Researcher: This site on an acyl carrier protein mixes acidic side chains with exposed hydrophobic ones, so a binder has to cover greasy surface without leaving charges stranded. How does a 78-residue helical minibinder manage that?

The target sequence is: MSTSTAEEGLVRRIAELLREVVGEDRAWLDAVGPDTRVDGELLVESHELASWNLALRHHYGDQVDLVAHVAGLDIDQIIELTVGDVAAHVTARREDGEDGATAAAAGPAGATSPTRSAGPTGSGV

The starting binder is: SYEEAKEMFLNFLAWRLANGESFEDALRALIDVVRRKYGDIDEEELERFIREVVEENREELERLIEEYREKKREYRRR

The predicted pose of the binder on its target:
Amino acid sequence: MSTSTAEEGLVRRIAELLREVVGEDRAWLDAVGPDTRVDGELLVESHELASWNLALRHHYGDQVDLVAHVAGLDIDQIIELTVGDVAAHVTARREDGEDGATAAAAGPAGATSPTRSAGPTGSGV
Amino acid sequence: SYEEAKEMFLNFLAWRLANGESFEDALRALIDVVRRKYGDIDEEELERFIREVVEENREELERLIEEYREKKREYRRR
Repeated sequence: MSTSTAEEGLVRRIAELLREVVGEDRAWLDAVGPDTRVDGELLVESHELASWNLALRHHYGDQVDLVAHVAGLDIDQIIELTVGDVAAHVTARREDGEDGATAAAAGPAGATSPTRSAGPTGSGV
Repeated sequence: SYEEAKEMFLNFLAWRLANGESFEDALRALIDVVRRKYGDIDEEELERFIREVVEENREELERLIEEYREKKREYRRR
């Protein structure tokens, strides 16, 4: 699995968006890594999480919705959620065409429309 | 289903409340999330439903809040 380098770059980019939201400096950013826990270590407040979600959706598309993702988690999963998990969420939402990961979730009706640009609600650009 | 909605509502609310957020702010955040996931839901009806679920499950909600605080306290010592 080739997950290390591409995800490390994404982790830093999404952490930079969070840094802007929480108003921290570069030293704070340099301490954030893929195993850093969003809730337990960074103490991100709910309004900061909402702002971070807006930034993520702006930069990576409305199909990314971190807050909706967290809403599906139980307490243990929320506490364990890392910046790396957020990066994986962003990746999965941007590339909902990867075999095996979303085919079962997309259901049988999706067999005839595999392309991303064929989305129903977007203007198609 | 009611059980799936209850679990989502209680877990989400417990998380926000344990972090010091007011119930009203946590409730608004939950309403916004539910409407984004399911759309086409009357906001007043959704709020009423969530409040009913919370009232019917107050003991479970309070247990989840305490469980979260305990786990977060353990984590901070690391």

Modeller: The structures here are computed rather than measured, and every gain or loss in binding reflects how a prediction rates that variant's interface. Each mutant is compared with the parent sequence, meaning the best binder so far.

Researcher: Take M8W+N19Q+Y68F. In helix 1, Met8 rests on target Ala71 and Asn19 hydrogen-bonds to target Asp39. Tyr68, in helix 3, also bonds to Asp39 and lies against target Ile75 and Ile79.

Modeller: It scores far below the parent sequence, with no reliable binding pose. Phenylalanine lacks the hydroxyl that bonds to Asp39, and tryptophan may crowd Ala71, but the effects cannot be separated.

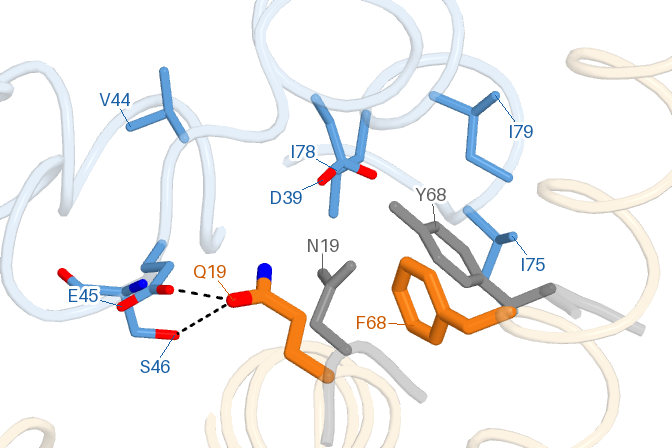
Y68F and N19Q near target Asp39, Ser46, Ile75 and Ile79, with old side chains gray, new ones orange and target residues blue. The close-ups each come from a single predicted structure, whose polar contacts are dashed; the description keeps to bonds found in a majority of the models.

Researcher: What about N11S+E21V+L64I? Asn11 grazes target Leu73, Asp74 and Ile75, and Leu64 grazes Ile75. Glu21, in a loop, hydrogen-bonds to target Ser46.

Modeller: This mutant underperforms badly in silico, and its placement is uncertain. Valine cannot keep the side-chain bond to Ser46, though the other changes may also contribute.

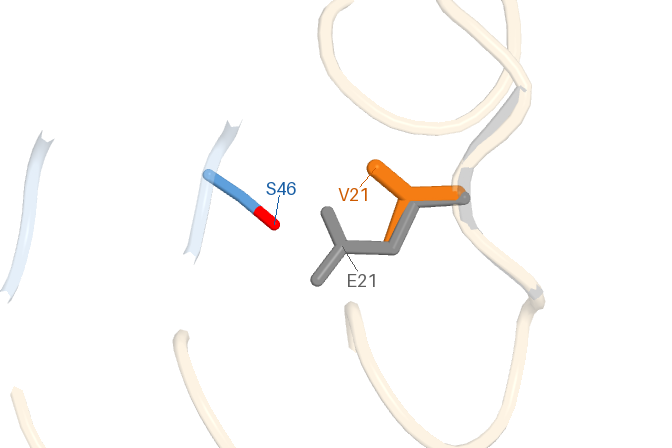
E21V beside target Ser46, overlaid on the parent's pose.

Researcher: E21Y+Y68I+Y75R alters Glu21 and Tyr68 along with Tyr75 in helix 3, which lies over target Arg37, Gly40 and Glu41 and hydrogen-bonds to both charged residues.

Modeller: It is predicted to bind much worse. No dependable complex emerges, but removing both aromatic rings plausibly costs packing, and an arginine at 75 could repel target Arg37.

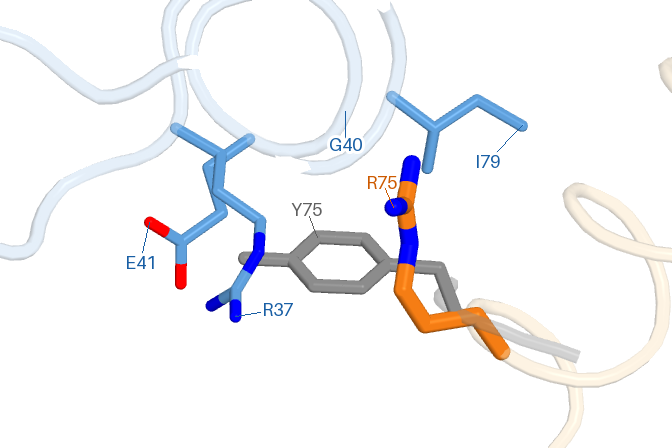
Y75R near target Arg37, Gly40 and Glu41, overlaid on the parent's pose.

Researcher: And E21S+R36K+Y75A? Besides the contacts of Glu21 and Tyr75, this involves the salt bridge from Arg36, in helix 2, to target Asp65.

Modeller: That scores below the parent sequence, without a trustworthy pose. Lysine keeps the charge, but serine has less reach than glutamate, and alanine probably leaves the surface under Tyr75 uncovered.

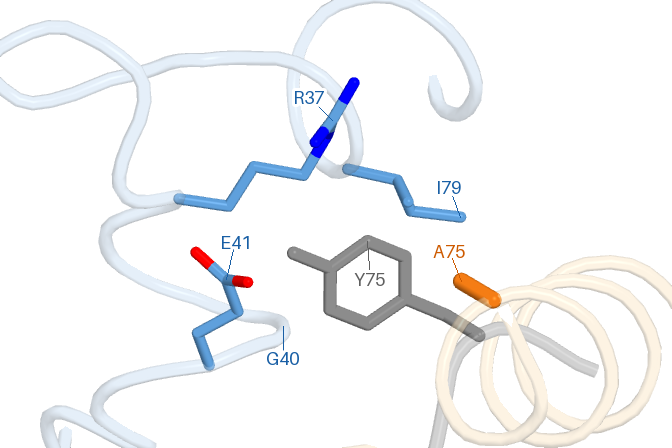
Y75A near target Arg37, Gly40 and Glu41, overlaid on the parent's pose.

Researcher: In M8E+F12W+E21D, the old Met8 and Phe12 both sit against target Ala71, while Glu21 meets Ser46.

Modeller: The mutant underperforms in silico, and its docking is unresolved. A carboxylate and a larger ring may fit poorly against alanine's methyl group, and aspartate may fall short of Ser46.

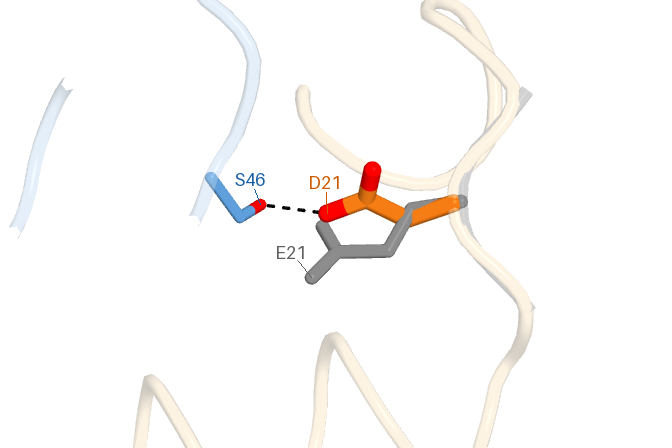
E21D beside target Ser46.

Researcher: How does E21K+L64I+K72Y fare? Glu21 bonds to target Ser46, Leu64 brushes Ile75, and Lys72 in helix 3 forms a salt bridge with target Asp39.

Modeller: Predicted binding is far worse, with no settled orientation. Tyrosine cannot supply a positive partner for Asp39, which is one possible cause alongside the charge reversal at 21.

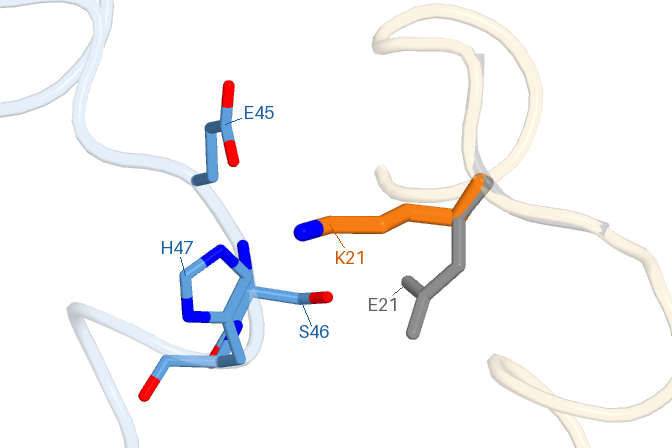
E21K near target Glu45, Ser46 and His47, overlaid on the parent's pose.

Researcher: Consider E21Q+Y75F+R76Y. Glu21 and Tyr75 both make hydrogen bonds to the target, whereas Arg76 has no consistent contact.

Modeller: It scores far below the parent sequence, and the geometry is uncertain. Losing the hydroxyl at 75 may matter. Every mutant so far that replaces Glu21 underperforms, but each carries other changes too.

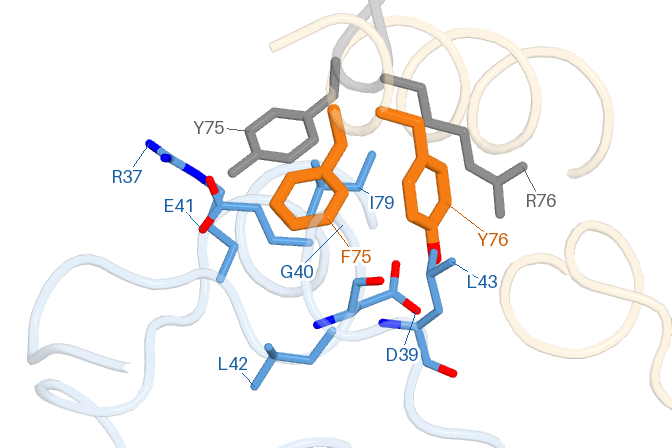
Y75F and R76Y near target Arg37, Glu41 and Leu43, overlaid on the parent's pose.

Researcher: F12L+Y75L replaces the ring on target Ala71 and the ring over target Arg37, Gly40 and Glu41.

Modeller: The pair underperforms by a wide margin in silico and gives no credible pose. Leucine is hydrophobic, but it offers neither a flat face nor a hydroxyl, so either site could suffer.

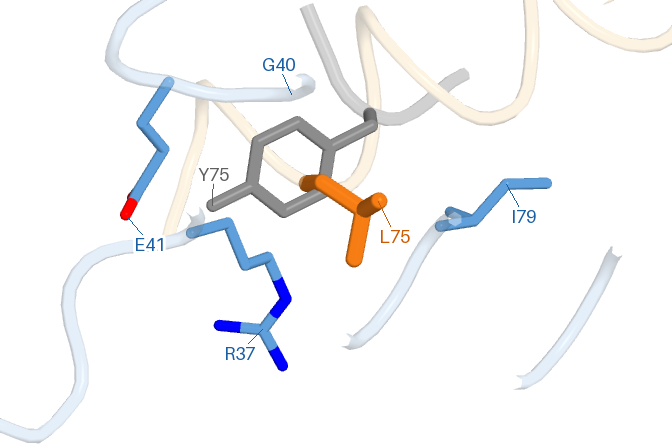
Y75L near target Arg37, Gly40, Glu41 and Ile79.

Researcher: What of E7R+N19Q, both in helix 1? Glu7 has no regular partner, and Asn19 bonds to target Asp39.

Modeller: This one scores above the parent sequence and takes its place. Arg7 makes no lasting contact, Gln19 only skims target Val44, Glu45 and Ser46, and binder Trp15 loses its own bond to Asp39. The contacts don't explain the gain, although a more positive binder might suit this acidic target.

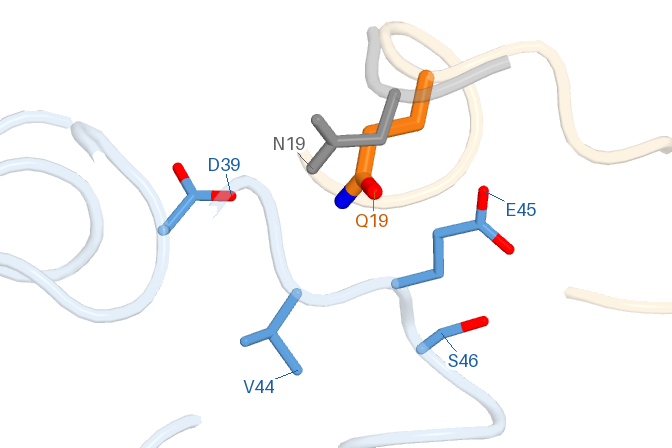
N19Q near target Asp39, Val44, Glu45 and Ser46.

Researcher: A14P changes an alanine within helix 1 that just reaches target Ile75.

Modeller: It is predicted to bind far worse. Pro14 has no stable contact, and binder Lys72 comes off target Ile79. Proline lacks the backbone NH that a helix needs, so it probably distorts this binding helix.

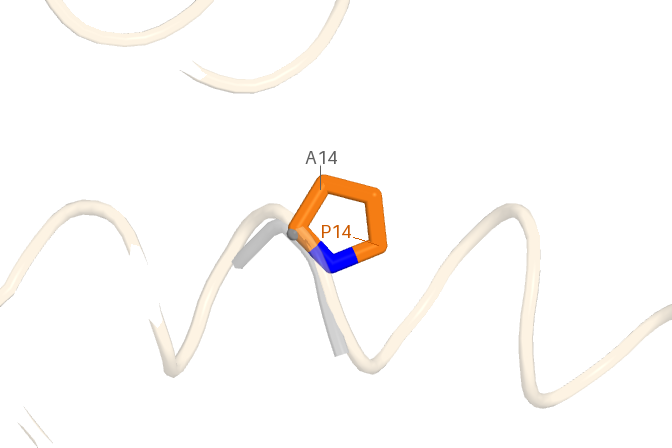
A14P, with the old binder overlaid on the new pose and no target residue near enough to draw.

Researcher: And R36L alone, where the arginine pairs with target Asp65?

Modeller: It scores far below the parent sequence, with no convincing placement. This change is isolated, so the arginine itself appears important, most likely through that salt bridge.

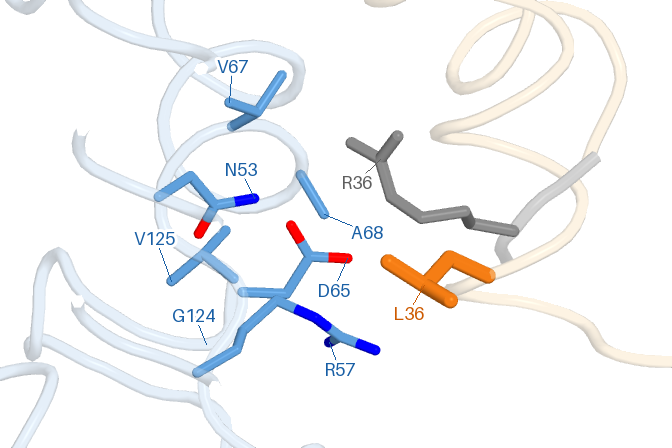
R36L near target Arg57, Asp65, Val67 and Ala68.

Researcher: W15L concerns the helix 1 tryptophan that nestles against target Leu49, Val70 and Ile78.

Modeller: The mutant underperforms in silico. Leu15 merely brushes target Ser46, apparently too small to fill the hydrophobic patch. Binder Gln19 gains a hydrogen bond to Ser46 as Glu21 loses one, and Lys72 leaves target Ile79.

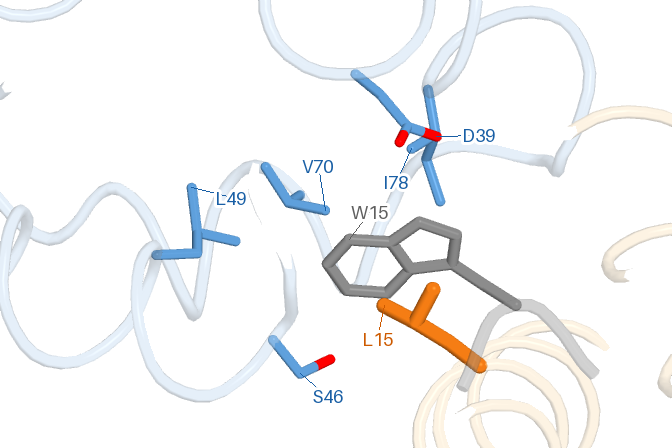
W15L near target Ser46, Leu49, Val70 and Ile78.

Researcher: How about Y68W+K72N? Tyr68 bonds to target Asp39 and covers Ile75 and Ile79. Lys72 now binds both the side chain and backbone of Asp39 and touches Ile79.

Modeller: It is predicted to bind much worse, and no pose is secure. Asp39 loses a hydroxyl partner and a positive charge together, which is a reasonable explanation, though tryptophan's bulk could also interfere.

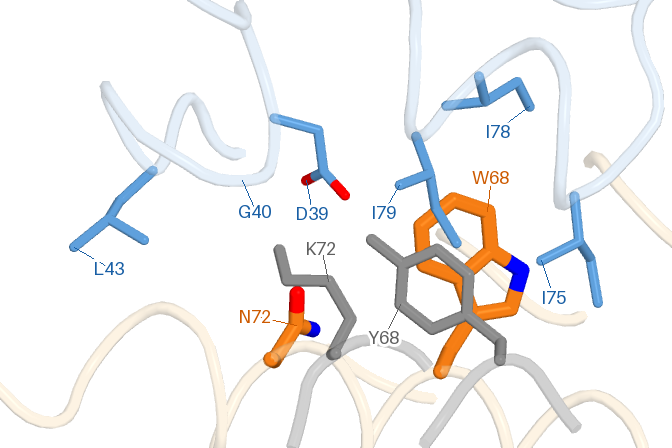
Y68W and K72N near target Asp39, Ile75 and Ile79.

Researcher: W15Y+Y38E changes the tryptophan on target Leu49, Val70 and Ile78, plus a helix 2 tyrosine with no sustained target contact.

Modeller: This outperforms the parent sequence in silico, so both changes carry forward. Tyr15 lies against target Ser46 and Ile78, Glu38 stays clear of the interface, and binder Lys72 lets go of target Ile79. Tyrosine may preserve a ring surface that leucine lacks, but the gain could come from either change.

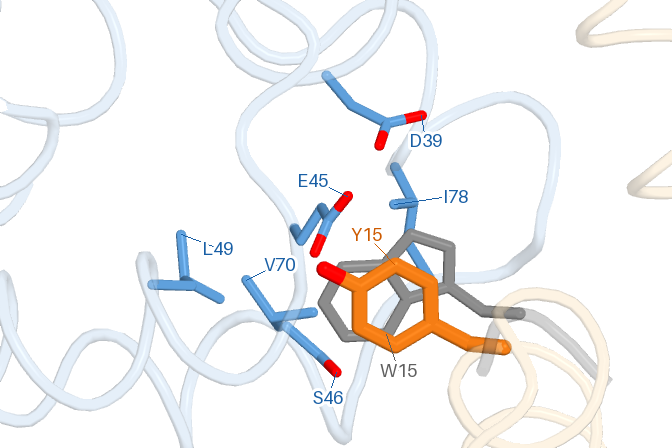
W15Y near target Ser46, Leu49, Val70 and Ile78.

Researcher: In R7Y+R16S, Arg7 now just reaches target Asp74, and Arg16, also in helix 1, leans on target Ser46.

Modeller: It scores far below the parent sequence. Tyr7 skims target Gly72, Leu73 and Asp74, and Ser16 hardly meets Ser46. Binder Gln19 gains a bond to target Asp39, while Lys72 loses its packing there. Removing the charge near Asp74 may hurt, as may serine's weak helix preference.

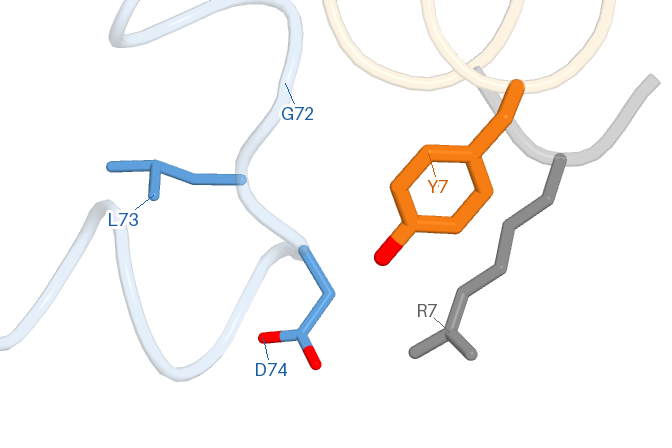
R7Y near target Gly72, Leu73 and Asp74.

Researcher: What does R16L do by itself, replacing that arginine against Ser46?

Modeller: It is predicted to bind better and becomes the parent sequence. Leu16 only grazes target Ser46, so no new contact accounts for this. The positive charge appears dispensable here, and leucine may support the helix better than serine does.

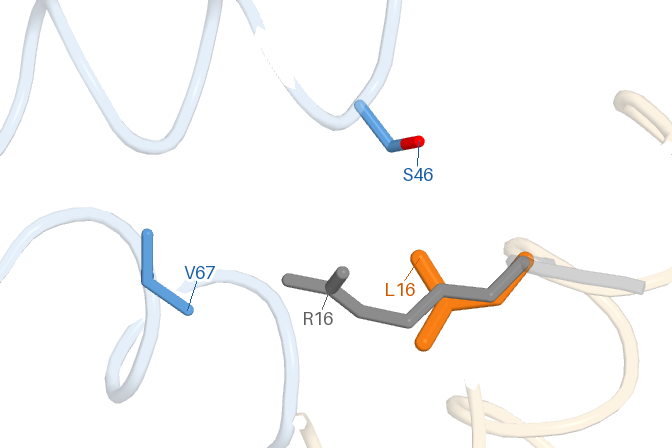
R16L near target Ser46 and Val67.

Researcher: Take M8L+Y15Q, with Met8 on target Ala71 and Tyr15 on target Ile78.

Modeller: This mutant underperforms heavily in silico and has no reliable arrangement. Glutamine puts a polar amide at the hydrophobic patch, consistent with position 15 preferring a ring, although Leu8 may share the responsibility.

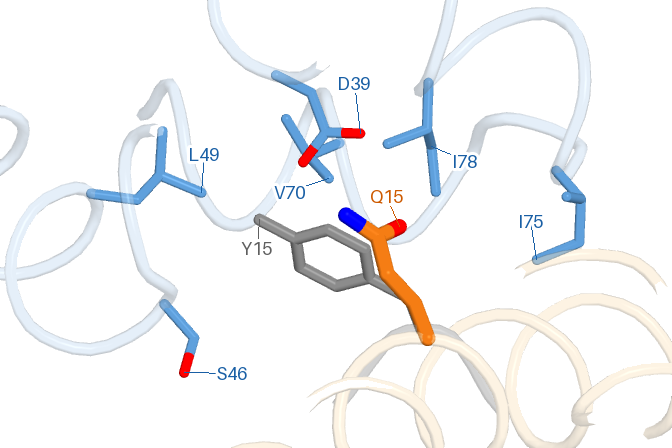
Y15Q near target Leu49, Val70 and Ile78, overlaid on the parent's pose.

Researcher: And A18G+F49Y+K72R? Ala18 in helix 1 and Phe49 in helix 3 make no persistent target contact. Lys72 holds target Asp39 by salt bridge and backbone hydrogen bond.

Modeller: It scores above the parent sequence, and all three changes stay. Arg72 keeps the salt bridge and now bonds to the backbone of target Leu43 and Val44, while Gly18 and Tyr49 remain unengaged. Binder Asn11 gains a bond to the backbone of target Ile75, and Gln19 bonds to target Asp39 and the Val44 backbone. Arginine's broad donor group plausibly suits this loop, but its contribution is not isolated.

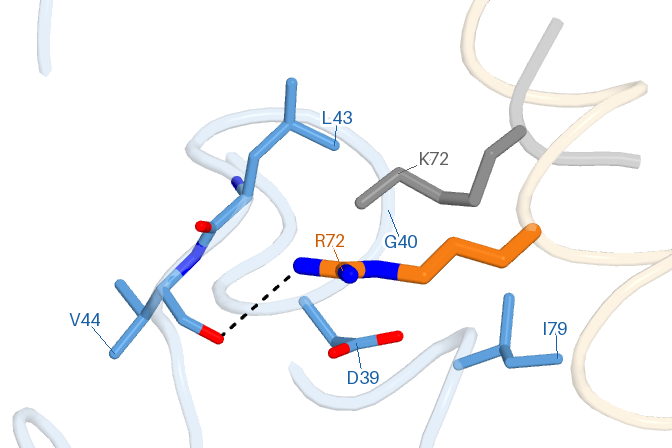
K72R near target Asp39, Leu43 and Val44.

Researcher: What about R36Q+Y75L? Arg36 pairs with target Asp65 but also sits near the positive target Arg57. Tyr75 bonds to target Arg37 and covers Gly40, Glu41 and Ile79.

Modeller: Predicted binding is worse. Gln36 scarcely reaches Arg57 or Asp65, and Leu75 retains only Ile79. Binder Glu67 gains contact with target Ile75, but Tyr15 leaves target Ser46 and Arg72 loses its bond to the Leu43 backbone. Any relief of repulsion seems outweighed by the lost contacts.

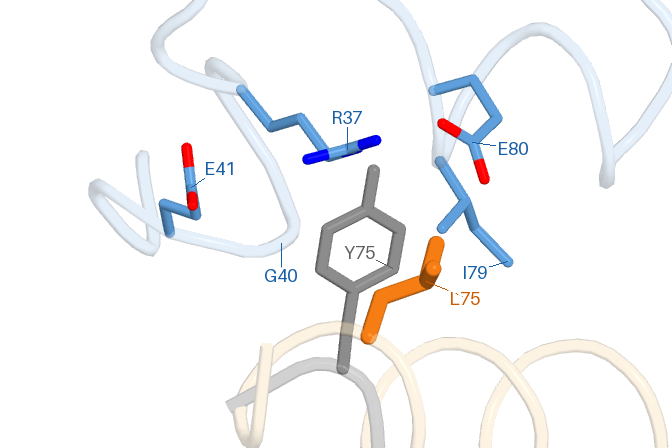
Y75L near target Arg37, Gly40, Glu41 and Ile79.

Researcher: Which design comes out best overall, and what does this target want?

Modeller: The best carries E7R+W15Y+R16L+A18G+N19Q+Y38E+F49Y+K72R. It scores far above the starting binder, with a confidently predicted interface.

Its sequence is: SYEEAKRMFLNFLAYLLGQGESFEDALRALIDVVRRKEGDIDEEELERYIREVVEENREELERLIEEYREKRREYRRR

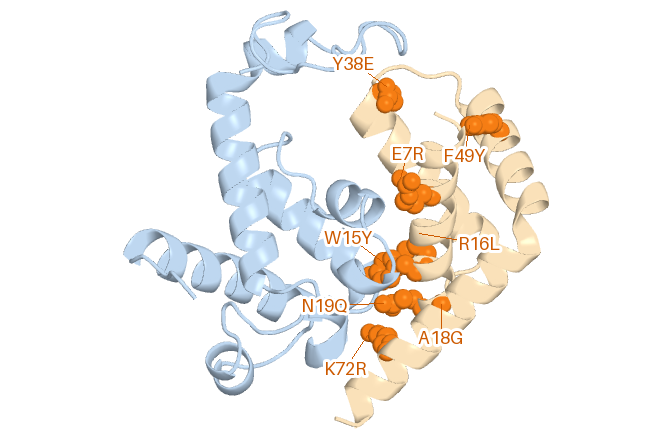
The whole final complex, with the target pale blue, the binder pale orange and side chains that differ from the start as orange spheres.

Modeller: The predictions favor an aromatic ring at binder position 15, where tyrosine in this design covers target Leu49, Val70 and Ile78, with hydrophobic Met8 and Phe12 against target Ala71. They favor hydrogen-bond donors around target Asp39 and the nearby loop backbone, supplied by Gln19, Tyr68 and a positively charged Arg72. Binder Arg36 pairs with target Asp65, Lys71 pairs with target Asp76, and leucine suits position 16.

Tyr68, Tyr75 and Glu21 look worth keeping for their packing and hydrogen bonds, though they change only in combinations. The clearest things to avoid, by these predictions, are proline at 14 within helix 1, leucine in place of the ring at 15, and a hydrophobic replacement for Arg36.